Biochemist: The target is the antitoxin EndoAI, a CopG family transcriptional regulator.

Target sequence: MARTTKVIGFSLPPDIYNQVVDLAKDEGKSKSELFRDMVRVYQEYIEEQRWAKISKWGAETARRLGIKSEEDLDKFLNEA

Starting minibinder, 65 residues: MSLDEALAEAERIAETSSDPEAPKIFAGLVIKLTFAYESGEFKSLKAQSEAFKNDLEEYIAEFGQ

Backbone model:
């Protein structure tokens, strides 16, 4: 049963390689399964970091403009 | 373009445009999204990021030169 897959390869320092092997073993996973999980977790982390920055920026902007609710925002956008 | 690139471009337009609506609409997009984020009603952060990027791209098309 053929499925289109791609291969990624890289060299690892021996201590890092051993950590990957040990973690996969402890989790009962193949290295491929572990890598997919690590990618998913890292993507979630990156997205959370981005949104924390955006929300802080938006909250500061709302404060400067006196916008505290969706109703305030609607009024602000419709004033013109 | 990426979300970060779209956000940077939209910010630049809001700061430099002669159209007074440009900074107003940009501020509104960012605030609206902040309210959605803080409410904790995400279905997926990826989906929300894509929606925000689309809104920013529409903004850039409307107010960009």
């Amino acid at each position: 049963m053929a499925r289109t897959t791609k291969v990624i390869g890289f060299s690892l320092p021996p201590d890092i390689y051993n950590q990957v092997v040990d973690l996969a073993k402890d989790e009962g996973k193949s290295k491929s399964e572990l890598f997919r999980d690590m990618v998913r977790v890292y993507q979630e982390y990156i997205e959370e970091q981005r949104w924390a920055k955006i929300s802080k920026w938006g909250a500061e902007t709302a404060r400067r403009l006196g916008i505290k609710s969706e109703e305030d925002l609607d009024k602000f956008l419709n004033e013109a | 373009m990426s979300l970060d690139e779209a956000l940077a471009e939209a910010e630049r337009i809001a700061e430099t445009s002669s159209d007074p609506e440009a900074p107003k609409i940009f501020a509104g997009l960012v605030i609206k999204l902040t309210f959605a984020y803080e409410s904790g009603e995400f279905k997926s952060l990826k989906a929300q990021s894509e929606a925000f990027k689309n809104d920013l791209e529409e903004y850039i098309a409307e107010f960009g030169q």

Where do they meet?

Structural biologist: Along the target's largely helical stretch from Glu47 to Leu77, which includes Trp51, Trp57 and a hydrophobic patch around Leu73. All three binder helices take part. Every structure and binding change here is computed, not measured.

Biochemist: I need a binder at least as good as the baseline, the best design so far. Does Y37T clear that bar?

Structural biologist: No, it is predicted to fall short. Tyr37, on binder helix 2, rests against target Trp51 and Ser55. Threonine probably lacks that reach, though the variant cannot be placed reliably.

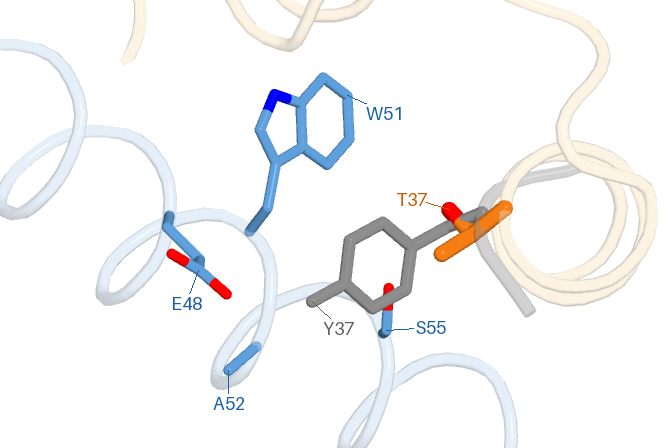
Y37T near target Trp51 and Ser55, with the old side chain gray, the new orange and target residues blue. In every panel, a dashed line is a polar contact in that particular model; the text follows the consensus of the predictions, so the two can differ.

Biochemist: Is T34S with K46S a weaker or stronger partner?

Structural biologist: Apparently neither, by prediction, so the baseline stays. Despite losing a methyl group, binder Ser34 still meets target Ser55, Gly58 and Ala59. Position 46, on helix 3, makes no lasting contact either way.

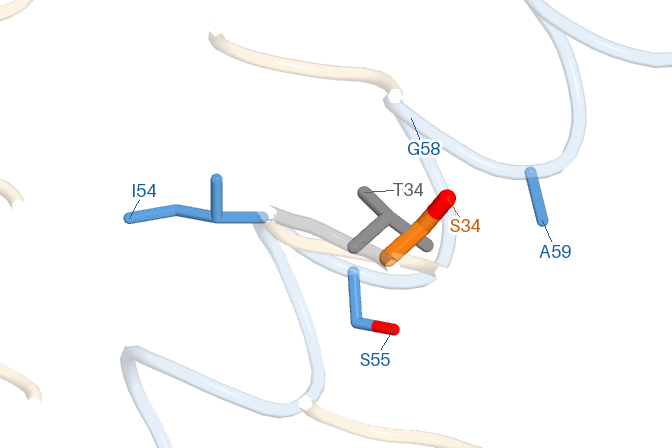
T34S beside target Ser55, Gly58 and Ala59.

Biochemist: Would L3W with V30L be a stronger or weaker candidate?

Structural biologist: Stronger in the model, and both replacements carry forward. On helix 1, Trp3 keeps target Arg50 and adds Ile54. On helix 2, Val30 only grazes target Ile54 and Gly58, whereas Leu30 lies against Trp57. Larger hydrophobic groups plausibly cover this surface better, but neither earns separate credit.

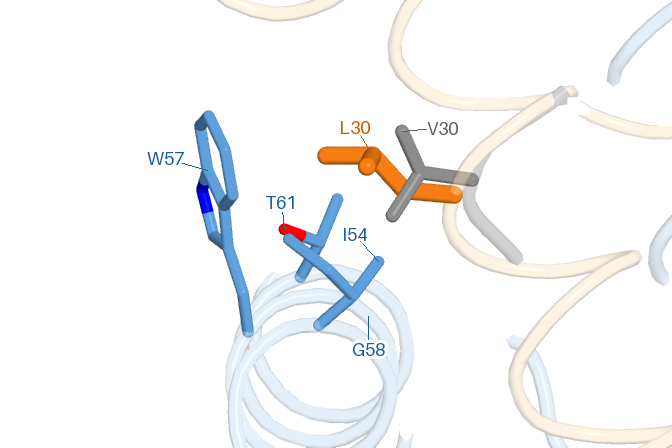
V30L near target Ile54, Trp57 and Gly58.

Biochemist: Should L7G with F35N count as a gain of binding?

Structural biologist: No, a large loss is predicted, with no dependable arrangement for the complex. In the baseline, binder Leu7 covers target Ile54 and Trp57, while Phe35 spans target Ile67 through Glu70, plus Leu73. Both replacements remove hydrophobic surface, and glycine may loosen helix 1.

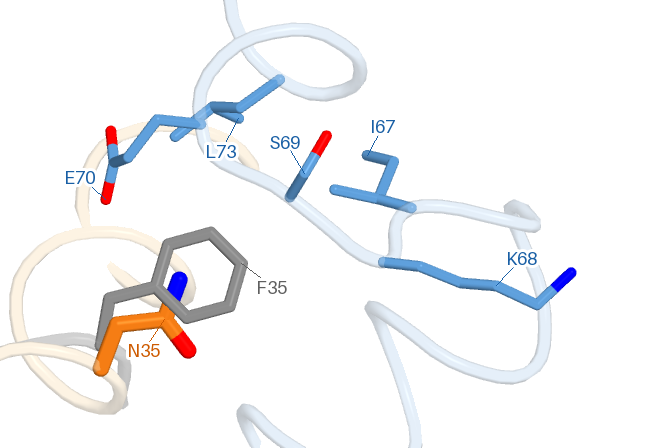
F35N near target Ile67, Glu70 and Leu73.

Biochemist: Does the next step, S39K with F52S, meet the baseline?

Structural biologist: Yes, it is predicted to surpass it, and becomes the new baseline. Neither old residue holds a steady contact. Now Lys39, on helix 2, forms a salt bridge with target Glu70, and Ser52, on helix 3, touches target Trp51. The gain comes despite binder Glu41 approaching the like-charged Glu70.

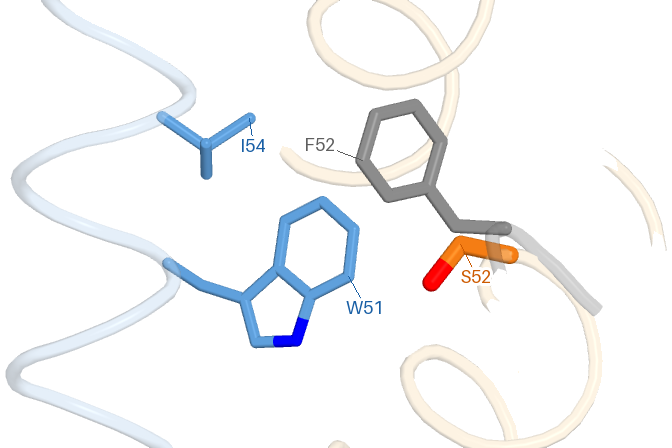
F52S beside target Trp51 and Ile54.

Biochemist: Is T34G with S49W a weaker or stronger partner?

Structural biologist: Much weaker, the model suggests. Binder Gly34 merely brushes target Ser55 and loses Gly58. On helix 3, Ser49 hydrogen-bonds to target Glu47, Arg50 and Trp51; tryptophan touches them without those bonds. Lost polar pairing and a more flexible helix could both contribute.

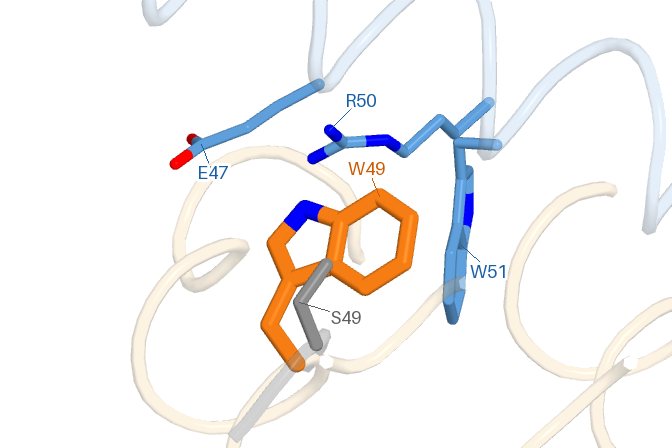
S49W beside target Glu47, Arg50 and Trp51.

Biochemist: Would S52F alone make a stronger or weaker candidate?

Structural biologist: Weaker, by prediction. Either residue touches target Trp51, but with phenylalanine, binder Ser49 loses its hydrogen bond to target Arg50. This step isolates a preference for serine, perhaps because it lets its neighbor sit better.

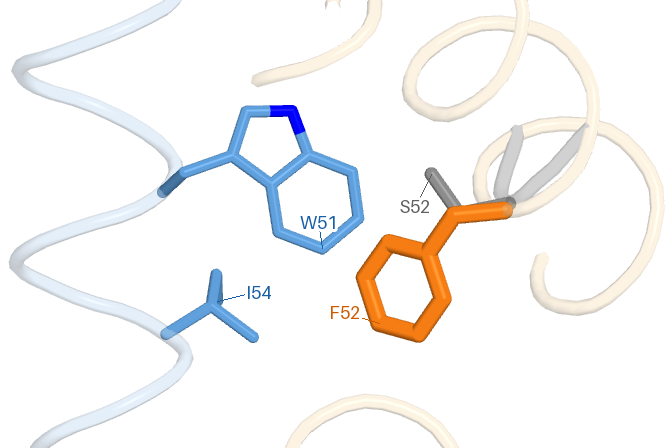
S52F beside target Trp51 and Ile54.

Biochemist: Does L33P with L45K gain binding?

Structural biologist: No, it loses predicted binding. Binder position 33 shifts from target Trp51 to Ile54, and proline may distort helix 2. On helix 3, Leu45 lies against target Glu47, Glu48 and Trp51; lysine keeps only Trp51 and forms no salt bridge.

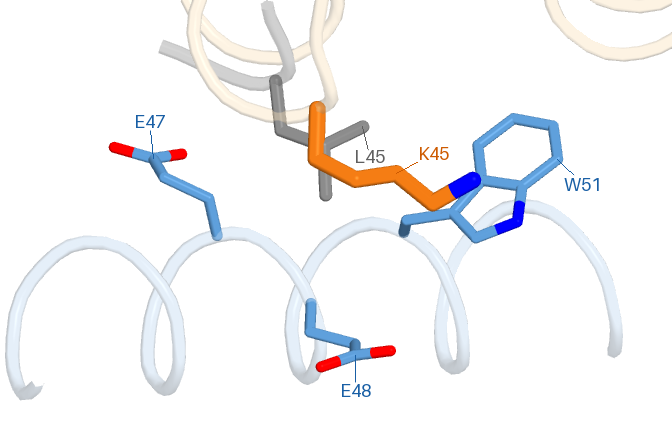
L45K near target Glu47, Glu48 and Trp51.

Biochemist: Does E11L with K24Y clear the bar?

Structural biologist: No, it falls far short in the prediction. Binder position 11 touches target Trp57 either way. Lys24, on helix 2, hydrogen-bonds to the target backbone at Leu77 and Glu79, while tyrosine bonds at Phe76 instead. Losing positive charge near the target's acidic end may matter, though binder Leu7 also loses target Ile54.

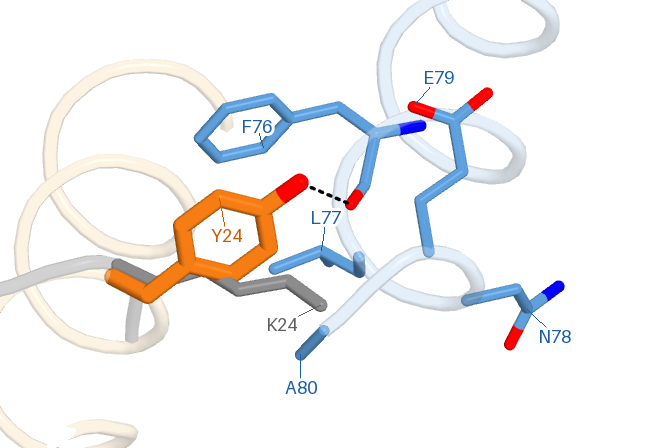
K24Y near target Phe76, Leu77 and Glu79.

Biochemist: Is E11F with F35Q a weaker or stronger partner?

Structural biologist: Weaker, as modelled. Binder Phe11 keeps target Trp57, but binder Leu7 and Phe26 lose it. Gln35 hydrogen-bonds to the backbone of target Ser69 while giving up Ile67 and Leu73. Either loss of hydrophobic contact could be responsible.

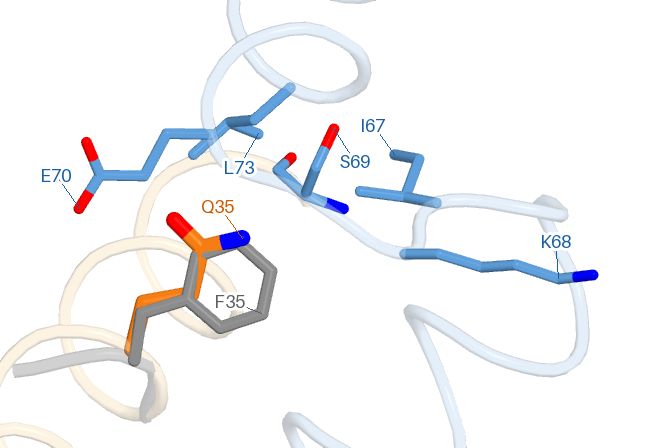
F35Q near target Ile67, Ser69 and Leu73.

Biochemist: Would L7F be a stronger or weaker candidate?

Structural biologist: Neither; it seems equivalent in the model, so Leu7 stays. Both side chains reach target Ile54 and Trp57, and the ring brings no evident advantage.

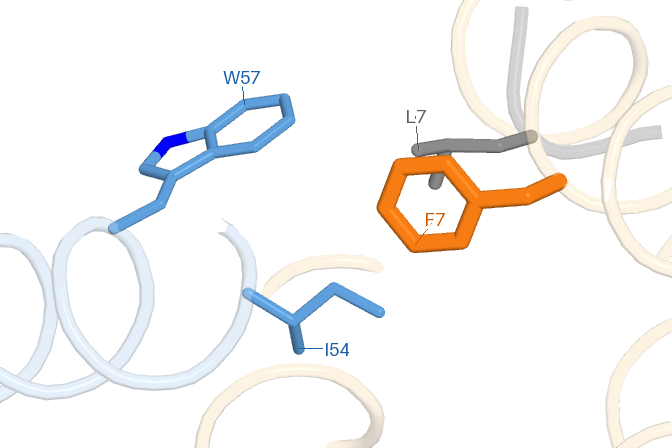
L7F beside target Ile54 and Trp57.

Biochemist: Is L30V with F35I a gain-of-binding variant?

Structural biologist: No, predicted binding drops sharply. Binder Val30 still touches target Trp57, but Ile35 retains only target Glu70, losing Ile67, Ser69 and Leu73. These shorter, beta-branched residues may suit both the surface and helix 2 less well.

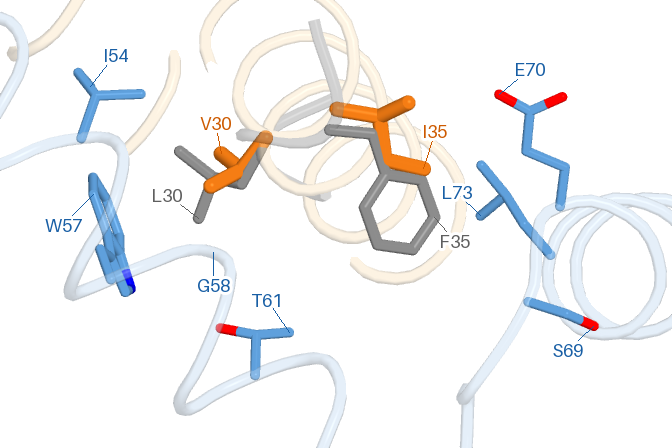
F35I and L30V near target Trp57, Glu70 and Leu73.

Biochemist: Is L33Y at least as good as the baseline?

Structural biologist: Yes, it is predicted to be better, and carries forward. Both residues meet target Trp51, where an aromatic ring may offer a broader contact. Meanwhile, binder Thr34 gains target Ala59, and binder Leu7 loses target Ile54.

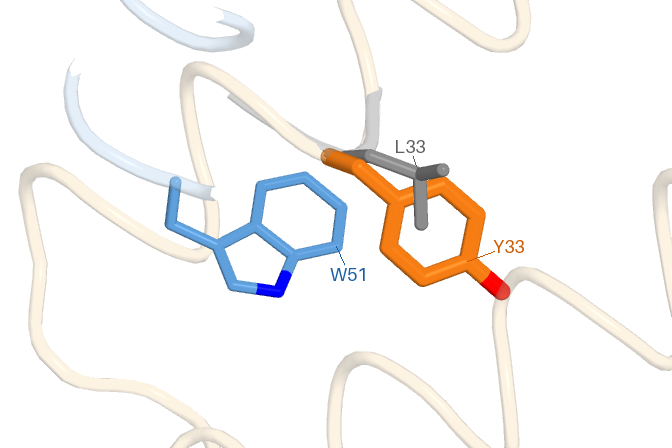
L33Y beside target Trp51.

Biochemist: Is Y37F with S49P a weaker or stronger partner?

Structural biologist: Far weaker, by prediction. Without the hydroxyl, binder Phe37 keeps target Trp51 but loses Ser55. Pro49 abandons serine's hydrogen bonds and may bend helix 3, where Ser52 also parts from target Trp51.

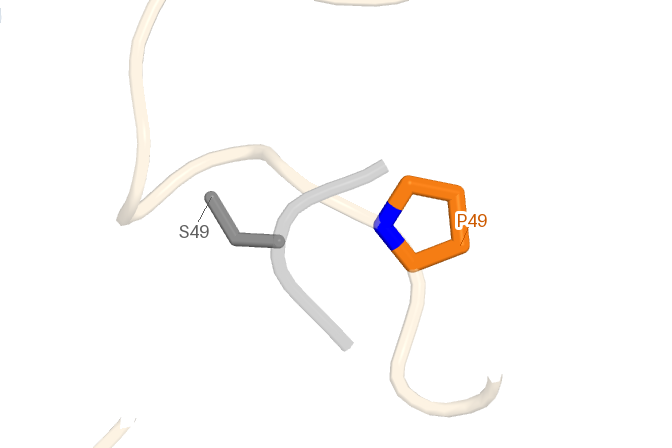
S49P, with the old binder laid onto the new pose and no target residue close enough to draw.

Biochemist: Would F26I with L45R be a stronger or weaker candidate?

Structural biologist: Much weaker in the model. Binder Arg45 gains a salt bridge with target Glu48, but Ile26, on helix 2, loses phenylalanine's contact with target Trp57, and binder Trp3 loses target Trp51. The charge pair apparently cannot compensate.

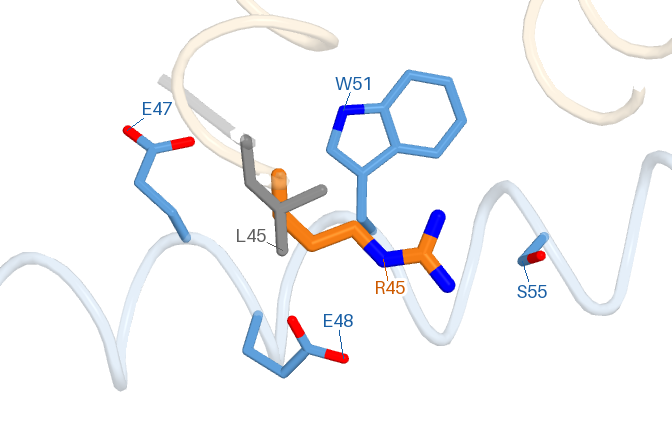
L45R near target Glu47, Glu48 and Trp51.

Biochemist: Should G28V with L45Q count as a gain?

Structural biologist: No, it is computed to lose binding. Val28, on helix 2, presses against target Leu73, Phe76 and Leu77, which glycine scarcely reaches. Binder Gln45 keeps leucine's partners and adds a hydrogen bond to target Glu48. These contacts do not explain the loss.

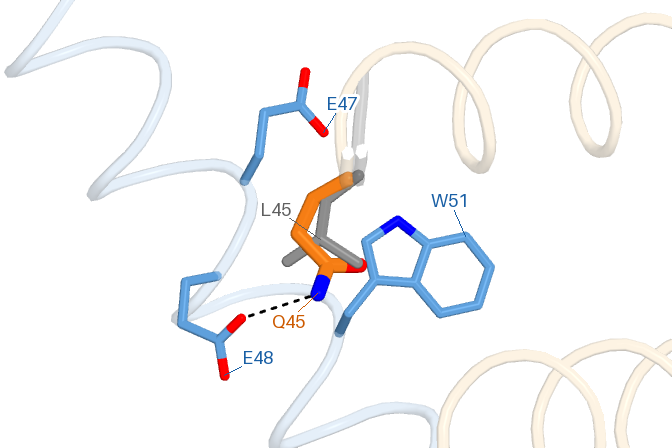
L45Q beside target Glu47, Glu48 and Trp51.

Biochemist: Does Y33W with F35D clear the bar?

Structural biologist: Yes, it roughly matches the baseline in prediction, without displacing it. Binder Trp33 keeps target Trp51, while Asp35 holds none of phenylalanine's contacts. Binder Ala27 gains target Phe76, and Thr34 hydrogen-bonds to the backbone of target Ile54. Those gains or the larger ring might compensate.

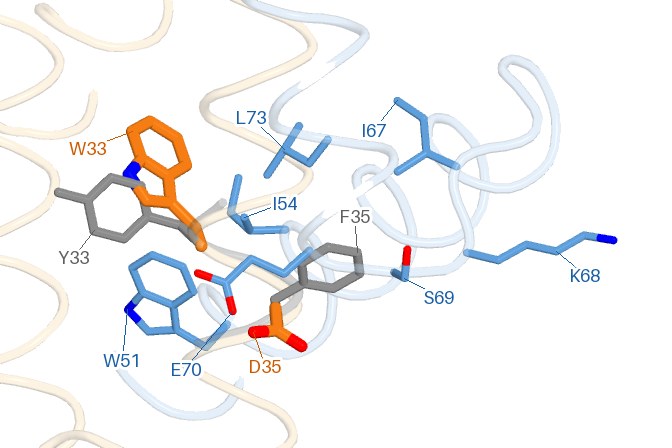
F35D and Y33W near target Trp51, Ile67, Glu70 and Leu73.

Biochemist: Which design is best overall?

Structural biologist: The one carrying L3W, V30L, L33Y, S39K and F52S, predicted to bind far better than the start.

Final sequence: MSWDEALAEAERIAETSSDPEAPKIFAGLLIKYTFAYEKGEFKSLKAQSEASKNDLEEYIAEFGQ

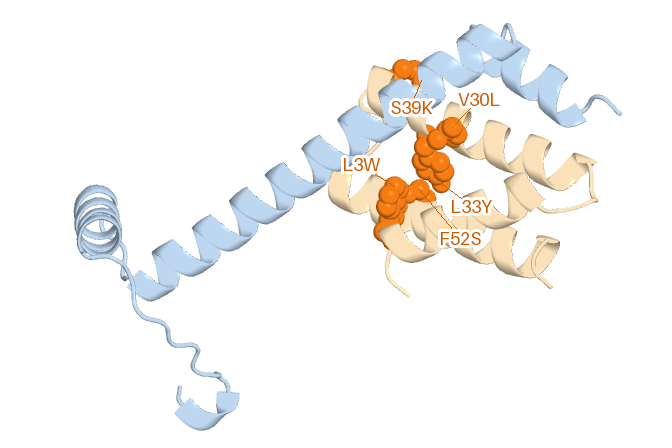
The final complex, target pale blue and binder pale orange, with side chains that differ from the start as orange spheres.

Biochemist: What does this target want from a binder?

Structural biologist: The predictions favor hydrophobic cover for its tryptophans: binder Trp3, Tyr33, Tyr37 and Leu45 around target Trp51, and binder Leu7, Phe26 and Leu30 around target Trp57. Binder Ile31 and Phe35 cover target Ile67 and Leu73, although Phe35 is dispensable in one pairing.

They also favor small residues at binder positions 34, 49 and 52, with Ser49 supplying hydrogen bonds, and lysines at 24 and 39, facing the target's terminal backbone and Glu70. Avoid threonine at binder position 37 and phenylalanine at 52. New helical prolines or glycines, and polar replacements for Leu45, also look unfavorable, though that evidence comes only from paired replacements.